The target, a carrier domain-containing protein from Sphingobacteriaceae: MTIKEALTTKAENLSLSSAKVELALYEANFDGATEYNAELQGMQLDLVYVTLLLESISVSEVREDDVSIKFTSDLKGIVSAIMRKWGLVDPFAPARPTVKQKQIW

The starting binder, a 114-residue nanobody: QVQLVESGGGLVQAEGSLRLSCLVSGDYFAFKNMGWYRQAPGKQREFVARINLFGVINYADSVRGRFTISKDNSKKTLYLQMGSLQPEDTAVYYCRLGSLSVYWGQGTQVTVSS

A model of the two together, with the target as the first chain:
Amino acid sequence: MTIKEALTTKAENLSLSSAKVELALYEANFDGATEYNAELQGMQLDLVYVTLLLESISVSEVREDDVSIKFTSDLKGIVSAIMRKWGLVDPFAPARPTVKQKQIW
Amino acid sequence: QVQLVESGGGLVQAEGSLRLSCLVSGDYFAFKNMGWYRQAPGKQREFVARINLFGVINYADSVRGRFTISKDNSKKTLYLQMGSLQPEDTAVYYCRLGSLSVYWGQGTQVTVSS
């Protein structure tokens, strides 16, 4: 599958237009027509998805209705899971004291 | 809610330098794609430079080698260091944030005199 097809499938929960998927890939310096290699590109594509999730969270929080609150909570869960998958700092994790720990990344 | 405030524009002589800043309010600055665009009078807004969440940078051909984009996550600020300025660089410079919901600053004027 192409990188564009991979991101489209990964981000299906966001109902993005083809143009928005192409823009997200362009801004991440991907050629969407190139064949996707998960071993080489899996982390980078997941992080593109995280940027799209975070943008959707920001838009939904402006609306502040019950549907948006549940949708936002679900998206935050996905972000947290992806960040944990790659050993990256989770922006939604509860604060805890950490002495001289550095983010591995 | 995201707000972008550009600063650092002004009048400068050809071959001079300026540093533009874009202060970003709002959450998740480190995870945002961002960039600079410009619009000269009577022309369409055009791409200048961008930096993605990985730190990968792209420049328009017309500015490559003269301009440097950077960001400071702790200050939530995007920068554009402009060197070797020419009269054709005269424009309103806009900070841009995001992919799905695009946010623009109000712009800062850069005027390069010959």

The site is mostly helical. It spans the target's K20 to N29 and Q44 to V59, along with L16, M83 and the loop residues P91, F92 and W105. Each chain is numbered sequentially, without antibody numbering conventions.

All structures and binding effects here are computed, not measured. Each variant is compared with the parent sequence, meaning the best design so far. The starting nanobody has no reliably modeled position on the target, so its contacts are unknown.

## Variant 1: N33R+S99A

The binder's N33, in CDR1, becomes a long, positive arginine, while S99, in CDR3, loses its hydroxyl. Here the pair lowers predicted binding. The complex remains uncertain, so no contacts explain the drop.

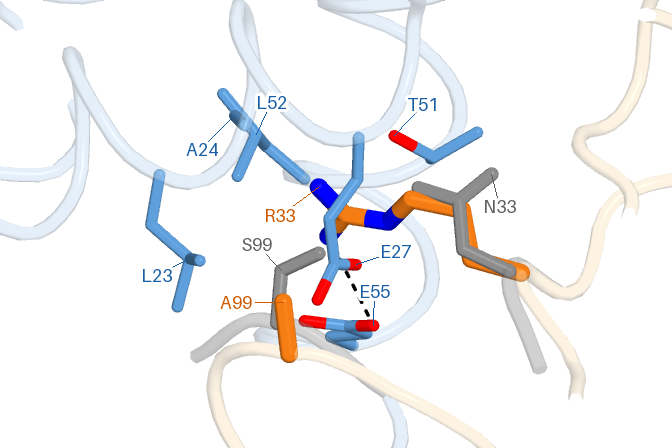
N33R+S99A near target A24, E27 and E55, with old side chains gray, new ones orange and target residues blue. Here and below, any dashes link polar atoms that lie close in one sampled model; the description keeps to bonds found in a majority of the models.

## Variant 2: S99D+L100I

These swaps add a negative charge to CDR3 and move the neighboring leucine's branch closer to the backbone. Against the parent sequence, predicted binding is inferior. Again there is no dependable structure to interpret.

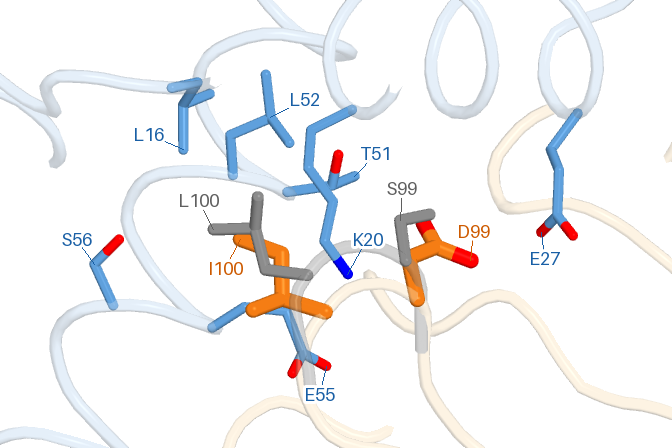
S99D+L100I with target K20, E27, L52 and E55.

## Variant 3: Y28H+N52H

Histidines replace the binder's Y28 in CDR1 and N52 in CDR2. In silico, affinity declines. The placement is still unresolved, as is the cause.

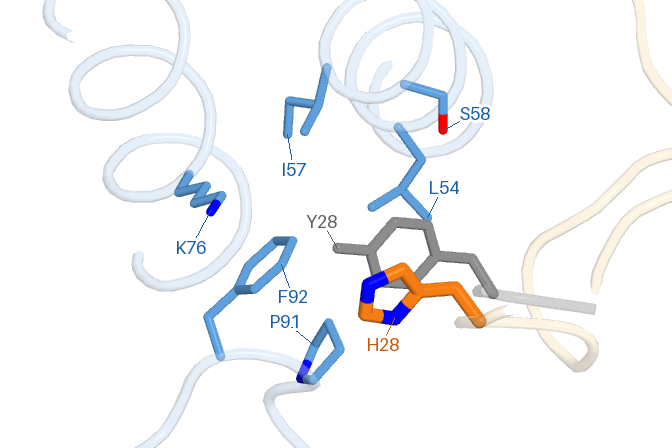
Y28H with target L54, P91 and F92.

## Variant 4: Y28F+S99T

The binder's Y28 loses its hydroxyl and S99 gains a methyl group. With Y28F+S99T, the modeled complex seems far more tightly bound, and this becomes the parent sequence.

A well-defined interface appears. F28 rests against the target's L54, P91 and F92. T99 touches the target's A24, E27 and L52, and a backbone hydrogen bond links it to E55. A plain aromatic ring plausibly suits that greasy patch, where a buried hydroxyl would need a partner, and threonine offers a little more surface than serine. Since the swaps arrive together, neither can take the credit alone.

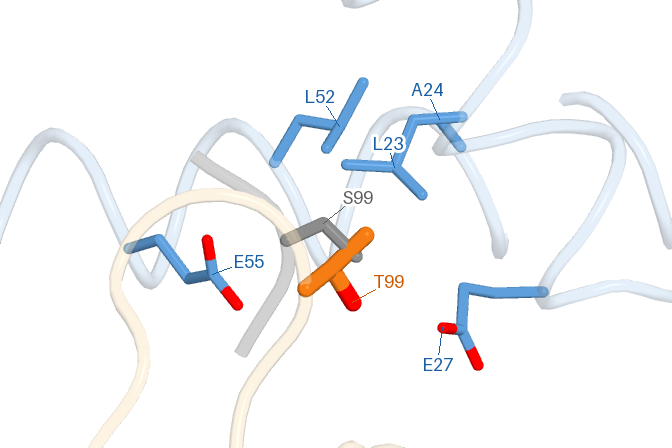
S99T with target A24, E27, L52 and E55.

## Variant 5: F54L+N58H

In CDR2, F54 lies against the target's Q44, L47 and V48, while N58 only grazes its N29. Modeled together, the swaps appear to impair binding severely.

The binder's L54 keeps Q44 and L47 but misses V48, and H58 still just brushes N29. Binder N52 loses its hydrogen bond to the target's E27 backbone, and L53 leaves T51. CDR1 gains contacts with the target's P91, I104 and W105, apparently too little to compensate. The smaller leucine may let CDR2 shift, though histidine could also contribute.

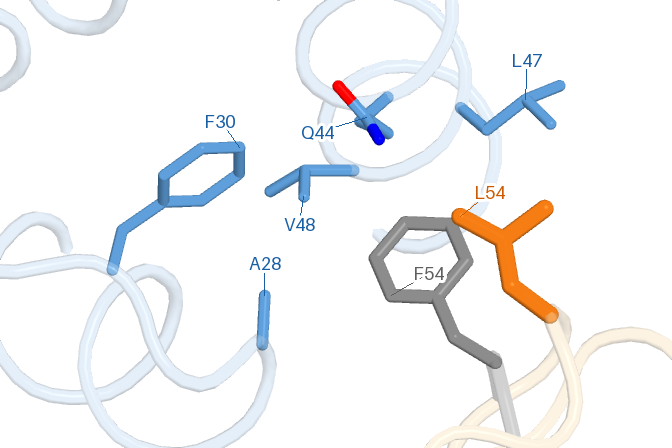
F54L with target Q44, L47 and V48.

## Variant 6: N52G+L53I

The binder's N52 hydrogen-bonds to the target's E27 backbone, and L53 touches its L47 and T51. Carrying N52G+L53I, the nanobody is predicted to bind far worse than the parent sequence.

The model can no longer place it reliably. Glycine removes the hydrogen-bonding side chain and adds flexibility, a plausible cost, but isoleucine's effect cannot be separated here.

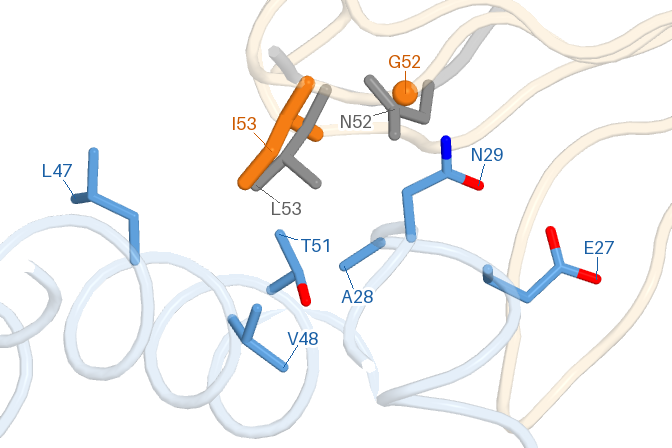
N52G+L53I with target E27, N29, L47 and T51.

## Variant 7: F54P+R96V

The binder's F54 covers the target's Q44, L47 and V48, and R96 forms a salt bridge with its E27. Here the swaps sharply lower predicted binding.

No clear docking survives. Proline takes away the broad ring and constrains the loop, while valine cannot pair with a carboxylate. Either loss might suffice.

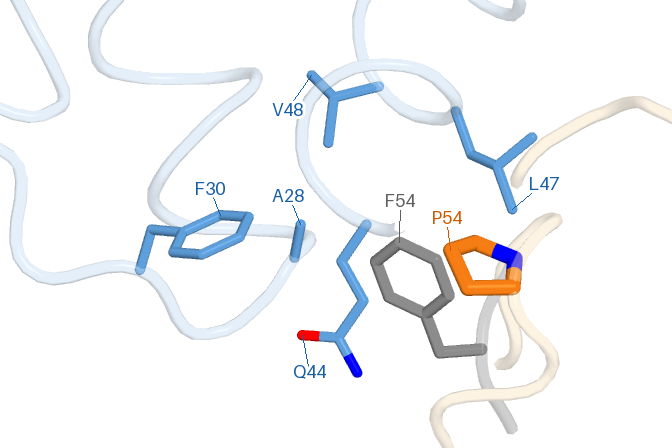
F54P with target Q44, L47 and V48.

## Variant 8: L100V+S101N

The binder's L100 contacts the target's K20, L23 and L52, and both L100 and S101 have backbone hydrogen bonds with its E55. This variant's computed binding is inferior to the parent sequence's.

Those bonds persist, N101 reaches the target's V59, and T99 adds a hydrogen bond to E55. However, V100 no longer touches L23, and binder V56 loses target N29. Leucine's reach may be worth more than the new contacts.

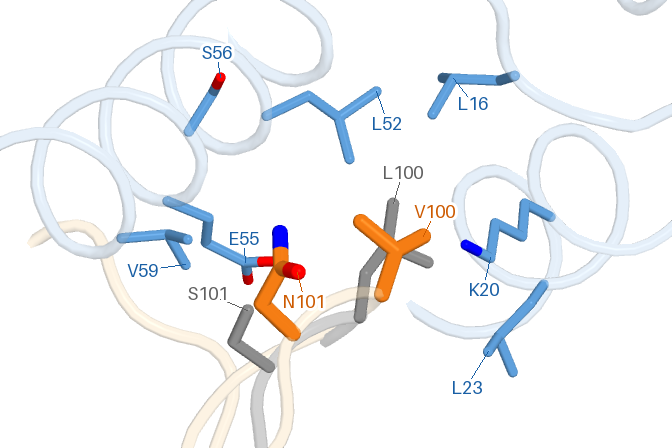
L100V+S101N with target K20, L23, E55 and V59.

## Variant 9: T99K+L100R

The binder's T99 and L100 together cover the target's K20, L23, A24, E27 and L52, with backbone bonds to E55. In silico, affinity falls steeply.

The binding mode becomes uncertain. Positive charges might look attractive near two glutamates, but these positions lie on partly hydrophobic surface, where long, charged side chains probably fit poorly.

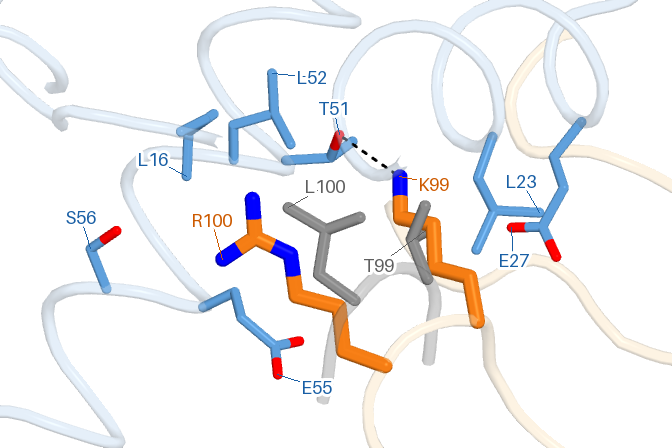
T99K+L100R with target L23, E27, L52 and E55.

## Variant 10: F31T+F54L

The binder's F31 nestles against the target's V50, L54 and M83, and F54 against Q44, L47 and V48. With both rings replaced, the modeled complex seems much more loosely bound.

Its arrangement is no longer clear. Variant 5 kept a defined interface with F54L, which hints that small, polar threonine is a poor substitute for F31 on that nonpolar patch.

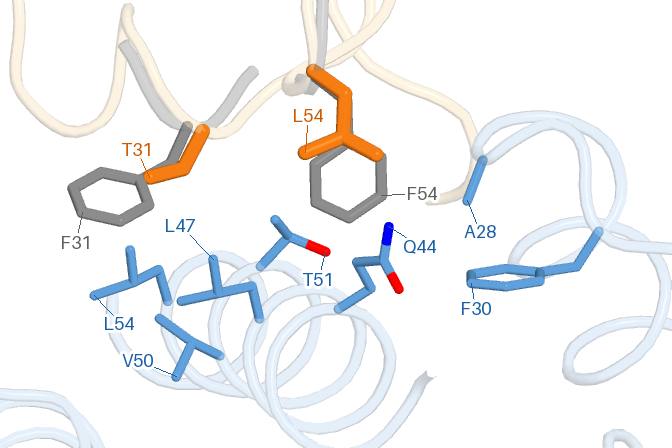
F31T+F54L laid onto the earlier design's pose, with target Q44, L47, V50 and L54.

## Variant 11: N52R+F54W

Both swaps enlarge CDR2, where N52 bonds to the target's E27 backbone and F54 meets its Q44, L47 and V48. In the model, they appear to impair binding badly.

No trustworthy contacts remain. Arginine may be too long to reproduce asparagine's bond, and tryptophan may crowd the helix.

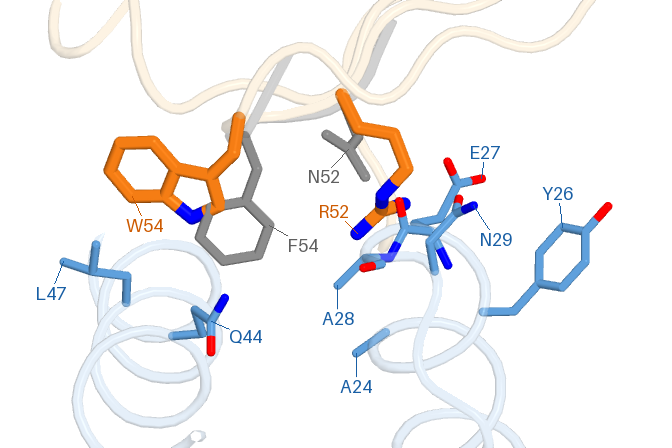
N52R+F54W laid onto the earlier design's pose, with target E27, N29, Q44 and L47.

## Variant 12: L53N+T99E

The binder's L53 touches the target's L47 and T51, while T99 sits by its A24, E27, L52 and E55. Carrying these swaps, the nanobody is expected to bind much worse.

It has no settled position. Asparagine gives up a hydrophobic contact, and glutamate would bring negative charge near the target's E27 and E55, likely causing repulsion.

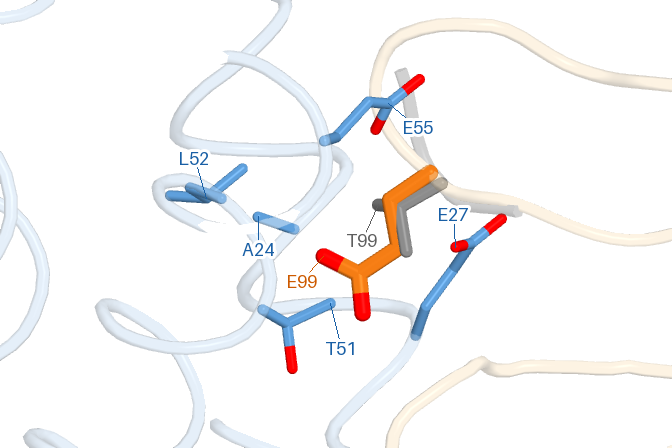
T99E with target A24, E27, L52 and E55.

## Variant 13: R96H+G98Y

In CDR3, R96 pairs with the target's E27, and G98 makes only glancing contact with its E55. Here the swaps greatly lower predicted binding.

The interface cannot be modeled with confidence. Histidine is shorter than arginine and mostly neutral, so the salt bridge probably goes. Tyrosine may also lack room where glycine sat.

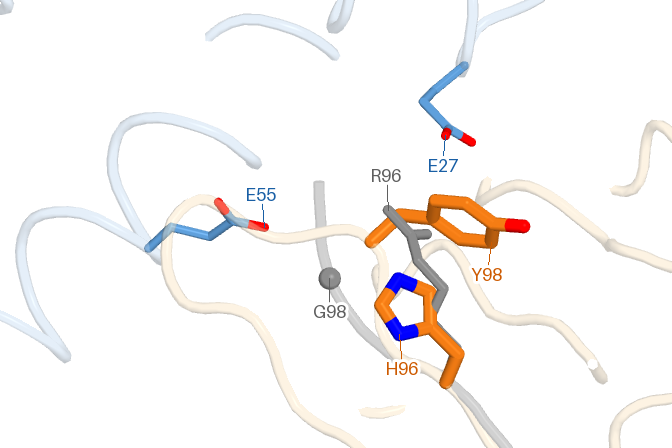
R96H+G98Y laid onto the earlier design's pose, with target E27 and E55.

## Variant 14: F28L+N33P

In CDR1, F28 leans on the target's L54, P91 and F92, and N33 touches its E27. Set against the parent sequence, predicted binding is far inferior.

The docking is again unreliable. Leucine stays hydrophobic but lacks a flat aromatic face, and proline may distort the backbone at the loop's end.

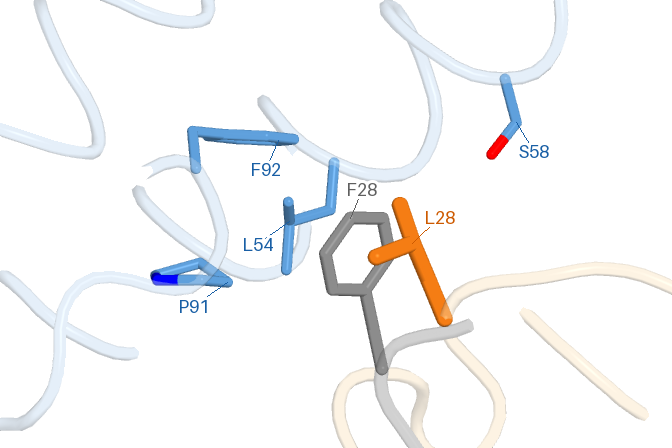
F28L with target L54, P91 and F92.

## Variant 15: N52I+T99I

Isoleucines replace the binder's N52, bonded to the target's E27 backbone, and T99, which touches A24, E27 and L52. In silico, affinity declines sharply.

I52 touches the target's A28 but cannot make the hydrogen bond. I99 keeps its backbone link to E55 and trades target L52 for L23 and T51. Binder F31 and L100 gain contacts, but R50 loses its hydrogen bond to target Y26, L53 loses T51 and F54 loses V48. Added hydrophobic surface seems a poor exchange for a well-seated CDR2.

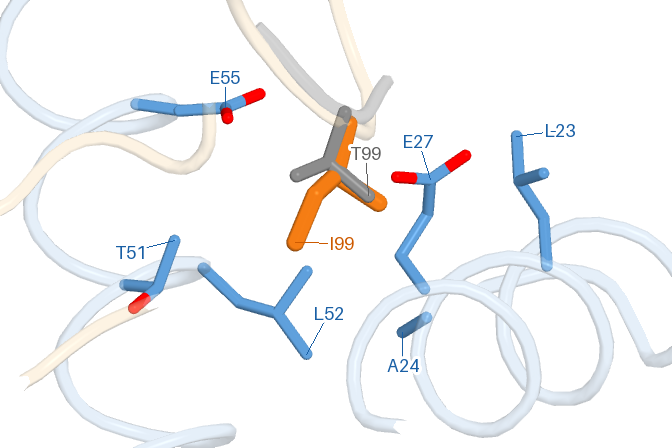
T99I with target L23, A24, E27, T51 and E55.

## Variant 16: L53H+S101L

The binder's L53 rests on the target's L47 and T51, and S101 has a backbone bond with its E55. With L53H+S101L, the predicted complex seems far looser.

No firm placement emerges. A polar ring may suit L47 poorly. Leucine could in principle keep a backbone bond, so its role is unclear.

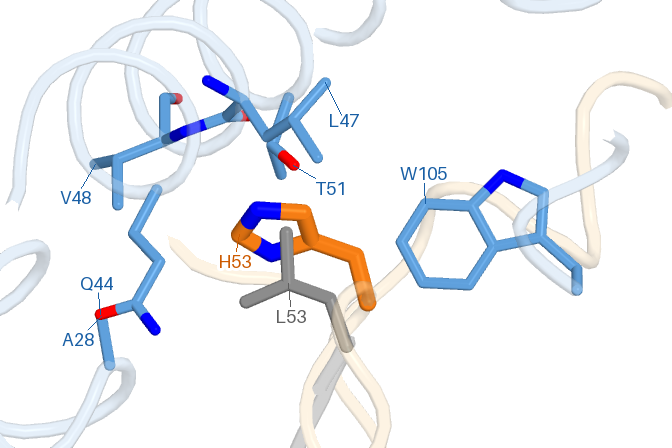
L53H with target L47, V48 and T51.

## Variant 17: L53I+V56T

In CDR2, L53 contacts the target's L47 and T51, and V56 touches its N29. When modeled, this pair appears to enhance binding, and it becomes the parent sequence.

I53 keeps L47 but lets go of T51, and T56 still touches N29, so their contacts do not explain the gain. Threonine is shaped like valine, and its hydroxyl may be more comfortable beside an asparagine. Since L53I is tolerated here, N52G looks the likelier culprit in variant 6.

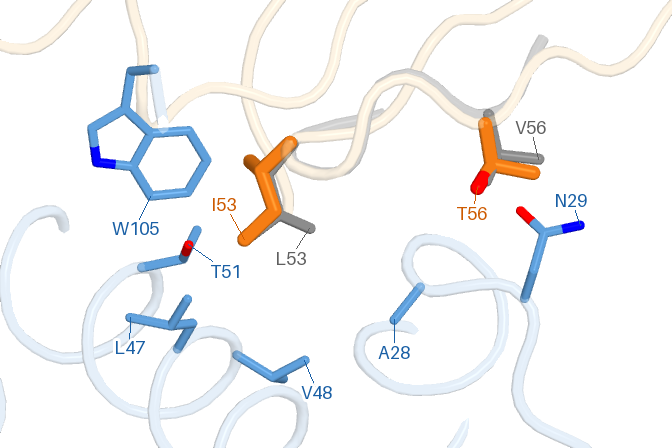
L53I+V56T with target N29, L47 and T51.

## Variant 18: F28L+A30Y

The binder's F28 sits against the target's L54, P91 and F92, and A30 against its W105. Carrying F28L+A30Y, the nanobody is predicted to bind far worse.

The defined interface disappears. Tyrosine may be too bulky beside W105. Both variants containing F28L fare badly, which suggests the ring matters, although the swap is never tested alone.

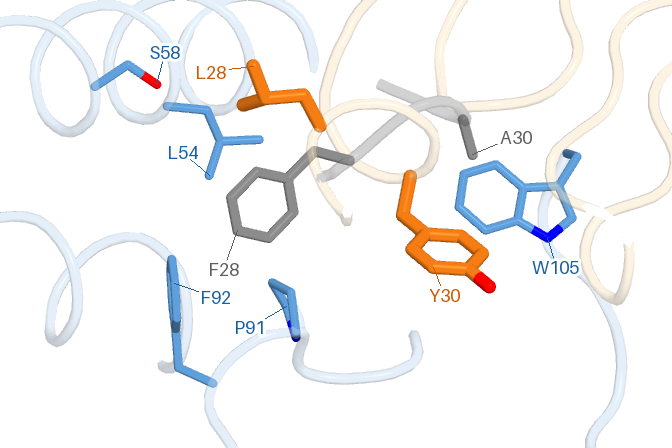
F28L+A30Y with target L54, P91, F92 and W105.

## The final design

The best design is variant 17, carrying Y28F+L53I+V56T+S99T. It has a confidently modeled interface and is predicted to bind far better than the start.

Its sequence: QVQLVESGGGLVQAEGSLRLSCLVSGDFFAFKNMGWYRQAPGKQREFVARINIFGTINYADSVRGRFTISKDNSKKTLYLQMGSLQPEDTAVYYCRLGTLSVYWGQGTQVTVSS

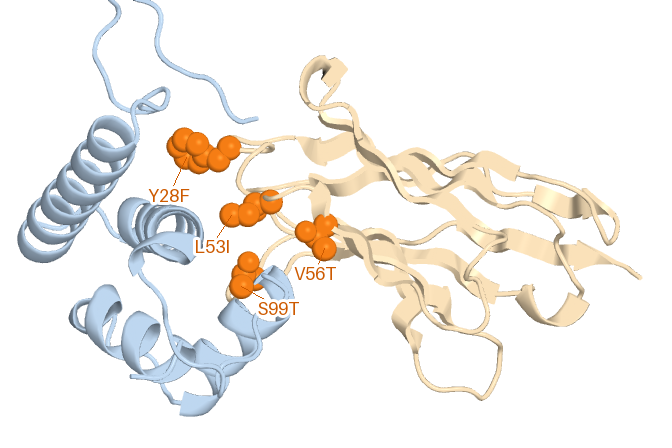
The final complex, with the target pale blue, the binder pale orange and side chains that differ from the start as orange spheres.

## What this target wants

The predictions favor aromatic rings on the hydrophobic patches: binder F28 against target L54, P91 and F92; F31 against V50, L54, M83 and W105; and F54 against Q44, L47 and V48. Beside them, they favor a small residue at binder position 30 and an aliphatic one at 53.

The target's E27 and N29 call for polar partners. In the final model, the binder's R50 and R96 form salt bridges with E27, and R50 also bonds to the Y26 backbone. Binder N52 hydrogen-bonds to the E27 backbone and to N29, which also bonds with N58 and touches T56.

In CDR3, the favored combination is a compact threonine at 99 and a leucine at 100 that reaches target L23, with positions 99 to 101 tied to target E55 through backbone hydrogen bonds.

Because every swap comes paired with another, the individual lessons are inferences. Still, the predictions argue against shrinking the phenylalanines, replacing N52 or R96, putting charge at 99 or 100, making 53 polar, or adding bulk at 30 or 98.